# Mutating an antibody Fv against zebrafish Isthmin-1

The target was Isthmin-1 (ism1), a secreted protein from Danio rerio, and the sequence used may cover just one domain. The site was largely helical, with several lysines around a hydrophobic patch.

Target sequence: LFGVDTDSCERWMNCKSEFLKKYMSKVATDLPSCPCFYPTEVAYSTADVHDANTKRNFRWKDASGPKEKLEIYKPTARYCIRSMLTLESTTLAAQHCCYDDSMKLITRGKGAGTPNLISTEFSADLHYKVDILPWIICKGDWSRYNHARPPNNGQKCAENPQDE

Starting Fv: VH: EVQLQQSGPGLVKPSQTLSLTCAISGGSVSSYNAAWNWIRQSPSRGLEWLGKTYYRAKWYNDYAVSVKGRITINPDTSKNQFSLQLNSVTPEDTAVFYCARDEIYSDFKEYFDYWGQGTLVTVSS VL: DIVMTQSPDSLAVSLGERATINCKSSQSVLYSSNDKNYLAWYQQKPGQPPNLLIYWASTRESGVPDRFSGSGSGTDFTLTISSLQAEDVAVYYCQQYFSTPYTFGPGTKVEIK

Computed backbone of the complex, before any changes:
């Protein structure tokens, strides 16, 4: 055999790198930073939280229900939230933040939130294709996947988990 | 166009293991977009979901509490099939068993779009 | 577990008239993150497996006649057959797919009056 197929993860990510770079830049300016602590109001409604970096308020929904499948996608997280789309949004993206059982933002590892390039509010199908499928193709390797995504810890919340 | 073809015996003695197989054509058991389910139907319990297997970076299983400890669902990628094993059966397990695909393409589409033809399994001495 | 109930248990409807089937869930099947109701409807004829009619409470599956429509939200859902045809004689089931175990209603038998 003269050629071995390129790693499917690498091929998929490289195919979209230039488009993603442009879109990622817009997402980075459009999305809030994650709150350092889980806003408990989301347990029964939504929460309005001021984002100091953009000097805007963002509304957050709980993202911890059974359809989120945290046992698969964020196995060390107890709670997650997503930012809601507004008329002021310039992208279809949503910020995604996950928290441990002490309600502290998880900032690294498998449980750390991953910004959604396409919000589930807009389209569950497109969210799957853009945000989930690449992770599956990469065999669940969060390290490579998360390097290609905008950061969510712009408030510089304490590292969590602390070791490593 | 996915098609599901079931096979397996229709008569099983109490305390033995019920074993059914579902062959898949027009798709792959290892598809990222599908989960592979077993559902049974009886006059006393109606339609009852038993469990599923699916692939998300690794294989996952999800089983109904009603059959806890007795059920195993396995994919077979080489034969493009998936199977049901239900241990220690009793006459109350008598039912028509269906294999079914759900589309988990968006993780939000877990309804059953393709069904096998059904297999009546009678548990009797 | 989310318990699904249906009413009526059976109904008889004249050809060309409207049939209405109700389904209730013991918990909301509306997911606030995407505002979708995780509710499906199936048709089952004797000797056949169930056949998917509607998903997300109101979206018709491909190939399903437009006389079938679904409505409702949260815990209360309705399947409507606007003009009953002879081939619509069947048992109809609702099913939630919000969380496992997925559960079905007990069924509603529709007959020609």
């Amino acid at each position: 055999l003269f050629g071995v197929d390129t790693d499917s993860c690498e091929r998929w990510m490289n195919c979209k790198s230039e488009f993603l770079k442009k879109y990622m830049s817009k997402v980075a300016t459009d999305l809030p930073s994650c709150p350092c602590f889980y806003p408990t109001e989301v347990a029964y409604s939504t929460a309005d939280v001021h984002d100091a970096n953009t000097k805007r308020n963002f509304r957050w929904k709980d993202a911890s229900g059974p359809k989120e499948k945290l046992e698969i996608y964020k196995p060390t997280a107890r709670y997650c939230i997503r930012s809601m789309l507004t008329l002021e949004s310039t992208t279809l993206a949503a910020q995604h933040c996950c928290y441990d059982d002490s309600m502290k933002l998880i900032t690294r590892g498998k449980g750390a939130g991953t910004p959604n390039l396409i919000s589930t509010e807009f389209s569950a199908d497109l969210h799957y294709k853009v945000d989930i499928l690449p992770w599956i193709i990469c065999k669940g390797d969060w390290s490579r996947y998360n390097h290609a995504r905008p950061p969510n810890n712009g408030q510089k919340c304490a590292e969590n988990p602390q070791d490593e | 166009e996915v098609q599901l073809q079931q096979s397996g015996p229709g008569l099983v003695k109490p305390s033995q293991t019920l074993s059914l197989t579902c062959a898949i054509s027009g798709g792959s058991v290892s598809s990222y977009n599908a989960a592979w389910n077993w559902i049974r139907q009886s006059p006393s319990r109606g339609l009852e979901w038993l469990g599923k297997t699916y692939y998300r970076a690794k294989w996952y299983n999800d089983y109904a509490v009603s059959v806890k400890g007795r059920i195993t669902i396995n994919p077979d990628t080489s034969k493009n099939q998936f199977s049901l094993q239900l241990n220690s059966v009793t006459p109350e397990d008598t039912a028509v068993f269906y294999c079914a695909r759900d589309e988990i393409y968006s993780d939000f589409k877990e309804y059953f779009d393709y069904w096998g033809q059904g297999t009546l399994v009678t548990v009797s001495s | 577990d989310i318990v699904m109930t249906q009413s009526p248990d059976s109904l008889a409807v004249s050809l060309g008239e409207r049939a209405t089937i109700n389904c209730k869930s013991s918990q909301s099947v509306l997911y606030s993150s995407n505002d979708k109701n995780y509710l499906a409807w199936y048709q089952q004829k004797p000797g056949q497996p169930p056949n998917l009619l509607i998903y997300w409470a109101s979206t018709r599956e491909s190939g399903v006649p437009d006389r079938f429509s679904g409505s409702g939200s949260g815990t209360d859902f309705t399947l409507t057959i606007s003009s009953l045809q002879a081939e619509d004689v069947a048992v109809y089931y609702c099913q939630q797919y919000f969380s496992t175990p997925y559960t079905f209603g007990p069924g509603t038998k529709v007959e020609i009056k």

Nothing here was measured in an experiment: all structures and binding effects are computational predictions. Binder residues carry H: or L: for the heavy or light chain and are numbered sequentially along each chain, while target residues have no prefix.

Two stretches of the target made up the site, Lys61 to Tyr73 and Ala124 to Gly140. In the starting model, the light chain met the first and the heavy chain spanned both. Each mutant was built on and compared with the parent, meaning the best design up to that point.

## 1. H:A57W

H:A57W was predicted to bind far more weakly than the starting design. In CDR-H2, H:Ala57 had rested against Lys139, but with tryptophan there the model found no reliable binding pose. The bulky indole probably did not fit where a methyl group had sat. The parent was unchanged.

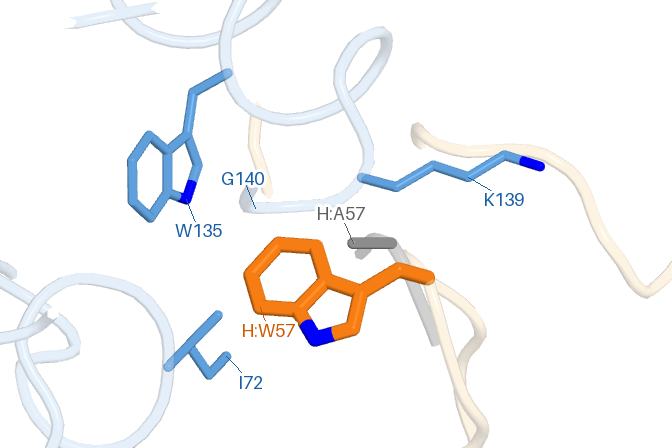
H:A57W with the old side chain in gray, the new one in orange, and target residues Ile72, Trp135, Lys139 and Gly140 in blue. Throughout, dashed lines are the polar contacts of just the one model drawn; a bond that most other predictions lack is treated as absent in the text.

## 2. H:R56M/H:S106T

The predicted effect of H:R56M/H:S106T was negative, and the pair was dropped. H:Arg56 in CDR-H2 had hydrogen-bonded to Tyr73 and lain against Tyr128 and Ile136. Methionine touched Tyr73 and Ile136 but lacked the hydrogen bond.

In CDR-H3, H:Ser106 had contacted Ala124 and hydrogen-bonded to Asp125, whereas threonine sat against His127, Tyr128 and Ile132. Contacts also shifted elsewhere, with L:Ser99 leaving Pro66. Either mutation could have been responsible.

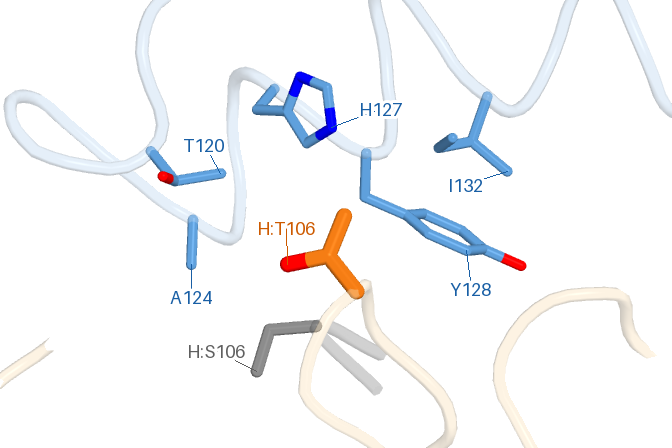
H:S106T, with the old binder laid onto the new pose, shown with target Ala124, His127, Tyr128 and Ile132.

## 3. H:S106G/L:S99T

H:S106G/L:S99T was predicted to bind more tightly and became the parent. Glycine gave up the serine's hydrogen bond to Asp125 and only grazed Ala124, Asp125 and Tyr128. In CDR-L3, L:Thr99 leaned on Pro66 as serine had.

These contacts did not explain the gain. Glycine may have eased crowding in CDR-H3, or threonine's extra methyl may have suited the proline ring, but neither mutation was tried alone.

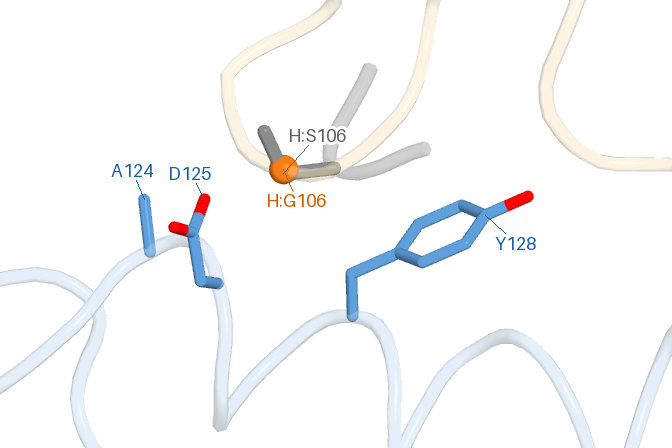
H:S106G with target Ala124, Asp125 and Tyr128.

## 4. H:F108Y

H:F108Y left predicted binding about the same and was not kept. H:Phe108 in CDR-H3 had contacted Lys67, Lys69 and Tyr73. Tyrosine held on to Lys67 but exchanged the others for Thr120 and Ala124. Elsewhere, H:Tyr55 gained contact with Ile136, while L:Tyr31 lost its packing against Glu68 and L:Ser32 its backbone hydrogen bond to Lys61. The gains and losses apparently canceled out.

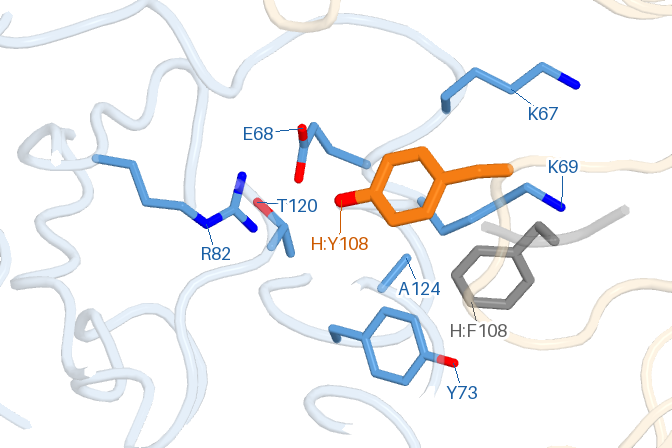
H:F108Y with target residues including Lys67, Lys69, Tyr73, Thr120 and Ala124.

## 5. H:K109H

H:K109H was expected to hurt binding badly, so the lysine stayed. H:Lys109 in CDR-H3 had formed a salt bridge with Asp125, whereas histidine made no lasting target contact. Being shorter and mostly uncharged at neutral pH, it was probably a poor partner for the carboxylate. H:Tyr105 picked up a hydrogen bond to Asp125, but H:Tyr32 lost its backbone hydrogen bond to Tyr128 and its contact with Ile136.

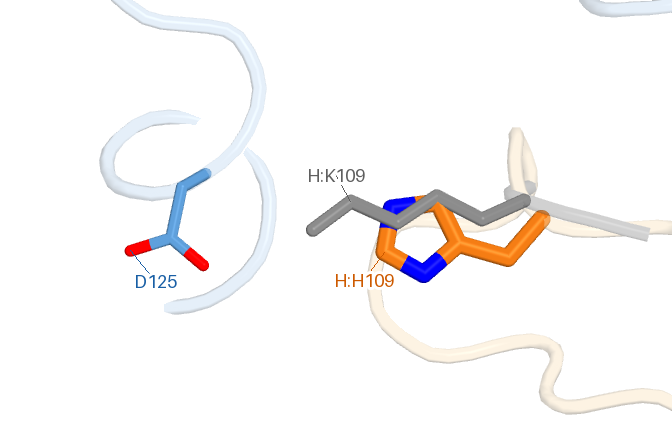
H:K109H with target Asp125.

## 6. H:F108M

By the model, H:F108M was less likely to bind, and it was set aside. Methionine lost the ring's contacts with Lys67, Lys69 and Tyr73 and merely brushed Ala124. Nearby, H:Tyr105 lost its hydrogen bond to Lys129. Since tyrosine had been tolerated, this suggested that the position needed a flat aromatic face and that hydrophobicity alone was not enough.

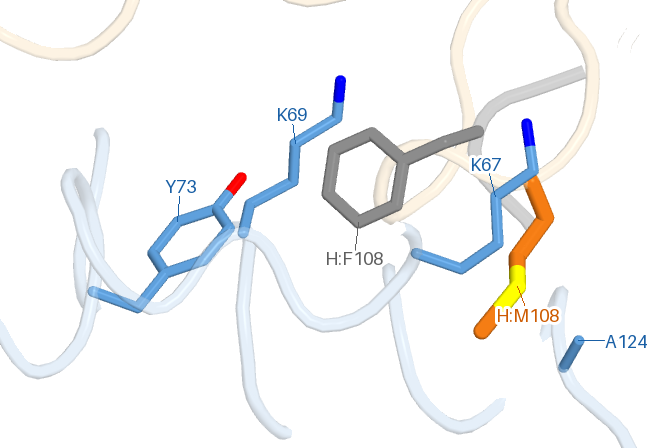
H:F108M with target Lys67, Lys69, Tyr73 and Ala124.

## 7. H:F108W

H:F108W was predicted to boost binding and was carried forward. Tryptophan kept the packing against Lys69 and Tyr73, reached Ile72 as well, and made a backbone hydrogen bond to Lys67, although L:Ser32 lost its backbone bond to Lys61. The broader ring plausibly covered more of the hydrophobic patch. That reading fitted the whole series, with tryptophan first, phenylalanine and tyrosine level, and methionine last.

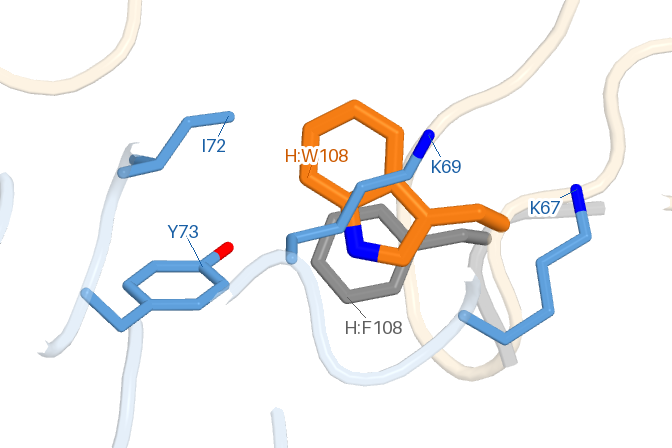
H:F108W with target Lys67, Lys69, Ile72 and Tyr73.

## 8. L:Y97R

L:Y97R had a strongly negative predicted effect and was discarded. L:Tyr97 in CDR-L3 had made a backbone hydrogen bond to Lys67, and the arginine mutant could not be placed on the target with confidence. A backbone bond does not itself require tyrosine, so the ring may have supported the loop, or the new positive charge may have been unwelcome near Lys67.

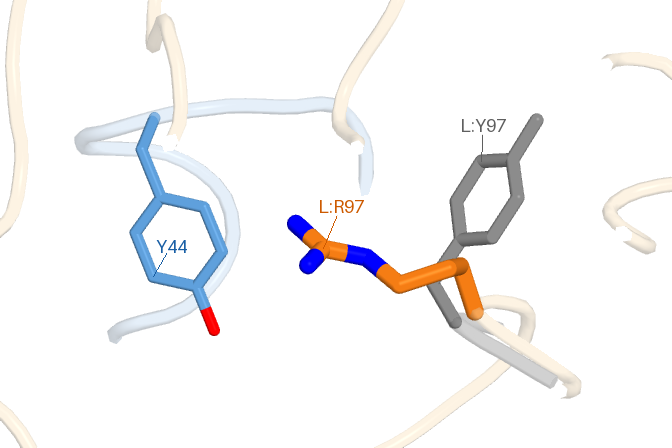
L:Y97R, with the old binder overlaid on the new pose, shown with target Tyr44.

## 9. H:G106H

With H:G106H, the Fv was predicted to bind much more weakly, and glycine was retained. H:Gly106 had only skimmed Ala124, Asp125 and Tyr128, and histidine gave no trustworthy pose. Sparse contact need not mean spare room: the loop may have passed too close to the target helix to fit a ring, or needed glycine's backbone freedom.

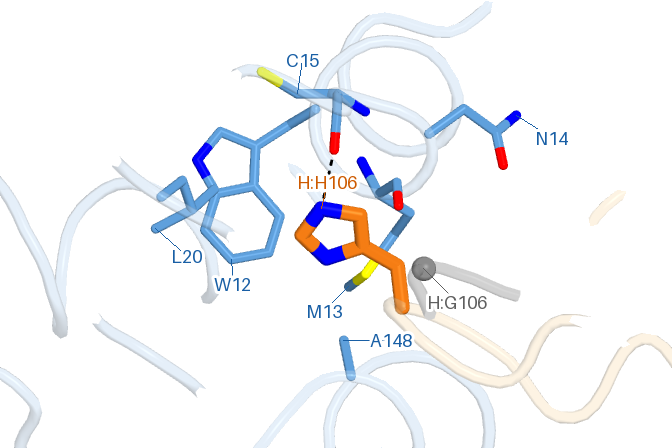
H:G106H, with the old binder laid onto the new pose, shown with target Trp12, Met13, Asn14 and Cys15.

## 10. H:Y54V/L:F98H

H:Y54V/L:F98H was predicted to diminish binding sharply, and neither mutation was kept. H:Tyr54 in CDR-H2 had rested on Ile72, and L:Phe98 in CDR-L3 on Pro66. The mutant had no dependable pose. Shrinking one aromatic residue and making the other more polar probably cost hydrophobic packing, though the two effects could not be separated.

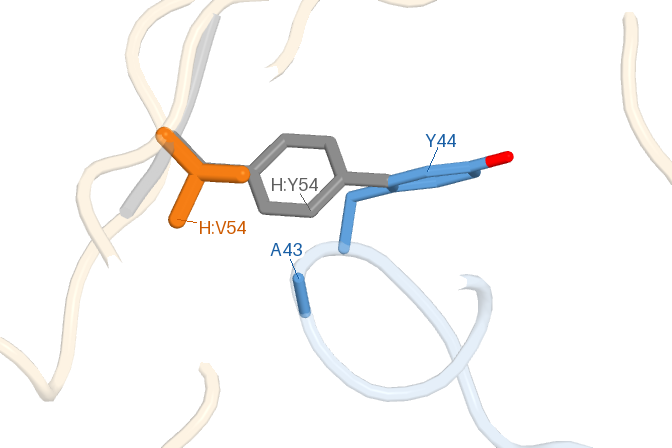
H:Y54V, with the old binder superimposed on the new pose, shown with target Ala43 and Tyr44.

## 11. L:S33T

L:S33T was far less likely to bind, by the model, so the parent stood. In CDR-L1, L:Ser33 had made a backbone hydrogen bond to Lys61 and another hydrogen bond to the backbone of Asp62. Threonine preserved the hydroxyl, yet no convincing complex emerged. Its branching methyl may have disturbed a close fit against the target strand.

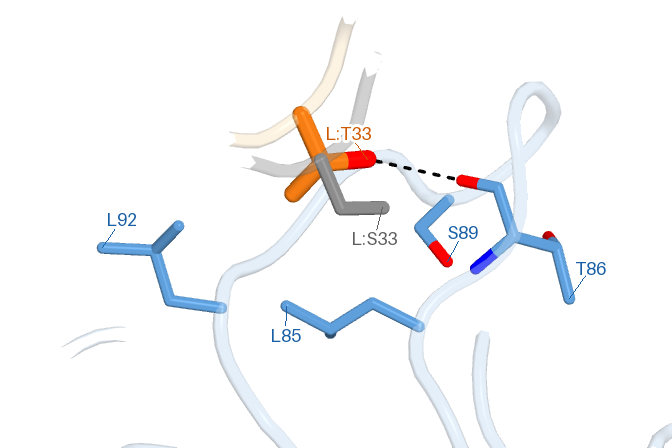
L:S33T, with the old binder overlaid on the new pose, shown with target Leu85, Thr86, Ser89 and Leu92.

## 12. H:G106K/L:S33Q

H:G106K/L:S33Q was expected to hurt binding severely and was not adopted. Long side chains replaced both the glycine beside Asp125 and the serine bonded to Lys61 and Asp62, leaving the pose too uncertain to interpret. Lysine might have seemed a natural partner for Asp125, but the result agreed with the single mutants in suggesting little room at either position.

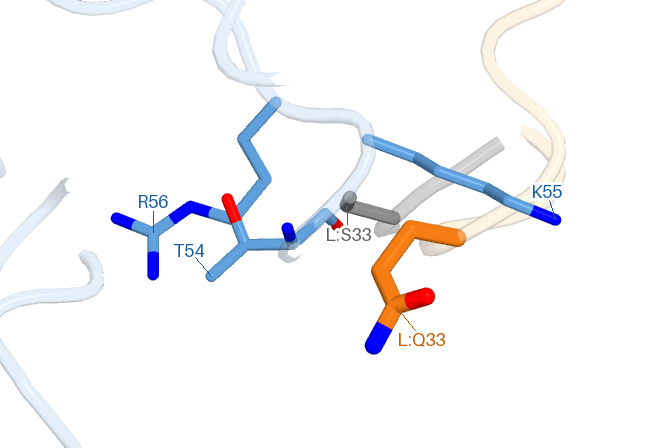
L:S33Q, with the old binder laid onto the new pose, shown with target Thr54, Lys55 and Arg56.

## 13. H:A57S/L:F98Y

H:A57S/L:F98Y was expected to help binding and became the parent. H:Ala57 had touched Trp135 and Lys139, and serine kept only Trp135. L:Tyr98 sat against Pro66 just as phenylalanine had. Each mutation added a hydroxyl with little change in shape, but no new hydrogen bond appeared. The contacts left the gain unexplained, and neither mutation could be credited alone.

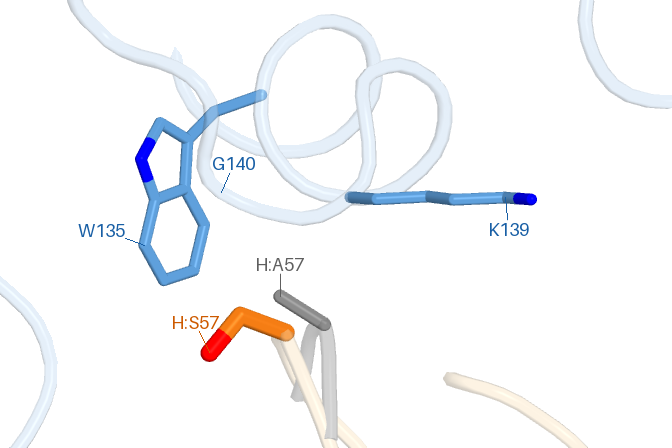
H:A57S with target Trp135, Lys139 and Gly140.

## 14. H:I104F/L:S33F

For H:I104F/L:S33F, the predicted effect was strongly negative, and the parent remained. H:Ile104 in CDR-H3 had made only glancing contact with Tyr128, while L:Ser33 had bonded to Lys61 and Asp62. The model could not settle on a pose for the mutant. The earlier threonine result made L:S33F a likely cause, though H:I104F may have contributed.

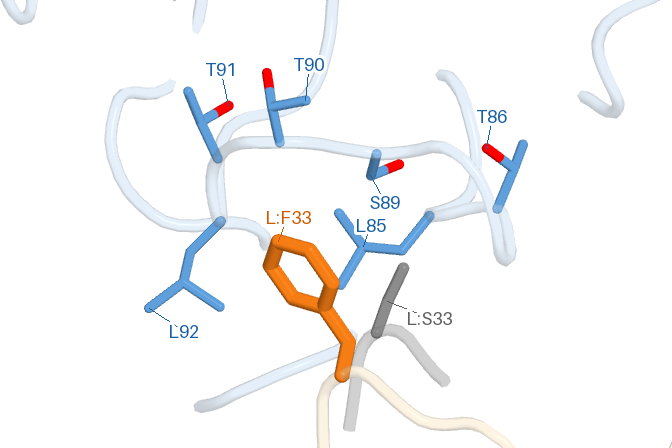
L:S33F, with the old binder superimposed on the new pose, shown with target Leu85, Thr86, Ser89 and Leu92.

## The best design and what the target wanted

Mutant 13 was the best overall. It carried H:A57S/H:S106G/H:F108W/L:F98Y/L:S99T and was predicted to bind far more tightly than the start, with a confidently modelled interface.

Final Fv: VH: EVQLQQSGPGLVKPSQTLSLTCAISGGSVSSYNAAWNWIRQSPSRGLEWLGKTYYRSKWYNDYAVSVKGRITINPDTSKNQFSLQLNSVTPEDTAVFYCARDEIYGDWKEYFDYWGQGTLVTVSS VL: DIVMTQSPDSLAVSLGERATINCKSSQSVLYSSNDKNYLAWYQQKPGQPPNLLIYWASTRESGVPDRFSGSGSGTDFTLTISSLQAEDVAVYYCQQYYTTPYTFGPGTKVEIK

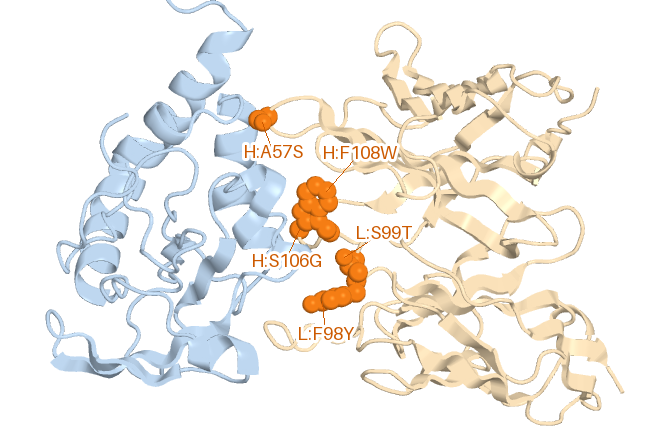
The whole final complex, with the target in pale blue, the binder in pale orange and side chains that differ from the start as orange spheres.

The predictions favored aromatic side chains over the target's hydrophobic surfaces. H:Trp108, the one gain traced to a single mutation, joined H:Tyr54 and H:Tyr60 around Ile72. H:Tyr32 and H:Tyr55 met Ile136, H:Tyr105 lay along Tyr128 and Lys129, and L:Tyr98 covered Pro66 with L:Thr99.

Polar contacts surrounded this packing. H:Glu110 paired with Lys67 and Lys69, while H:Arg56 bonded to Tyr73, L:Tyr31 to Glu68 and L:Tyr97 to Lys67. Lysine was strongly preferred to histidine at H:109, although its Asp125 salt bridge was not among the final model's contacts.

Elsewhere the predictions favored small residues: serine at L:33, glycine at H:106, and serine or alanine at H:57. They argued against adding bulk at those positions, and against replacing the ring with methionine at H:108 or arginine at L:97.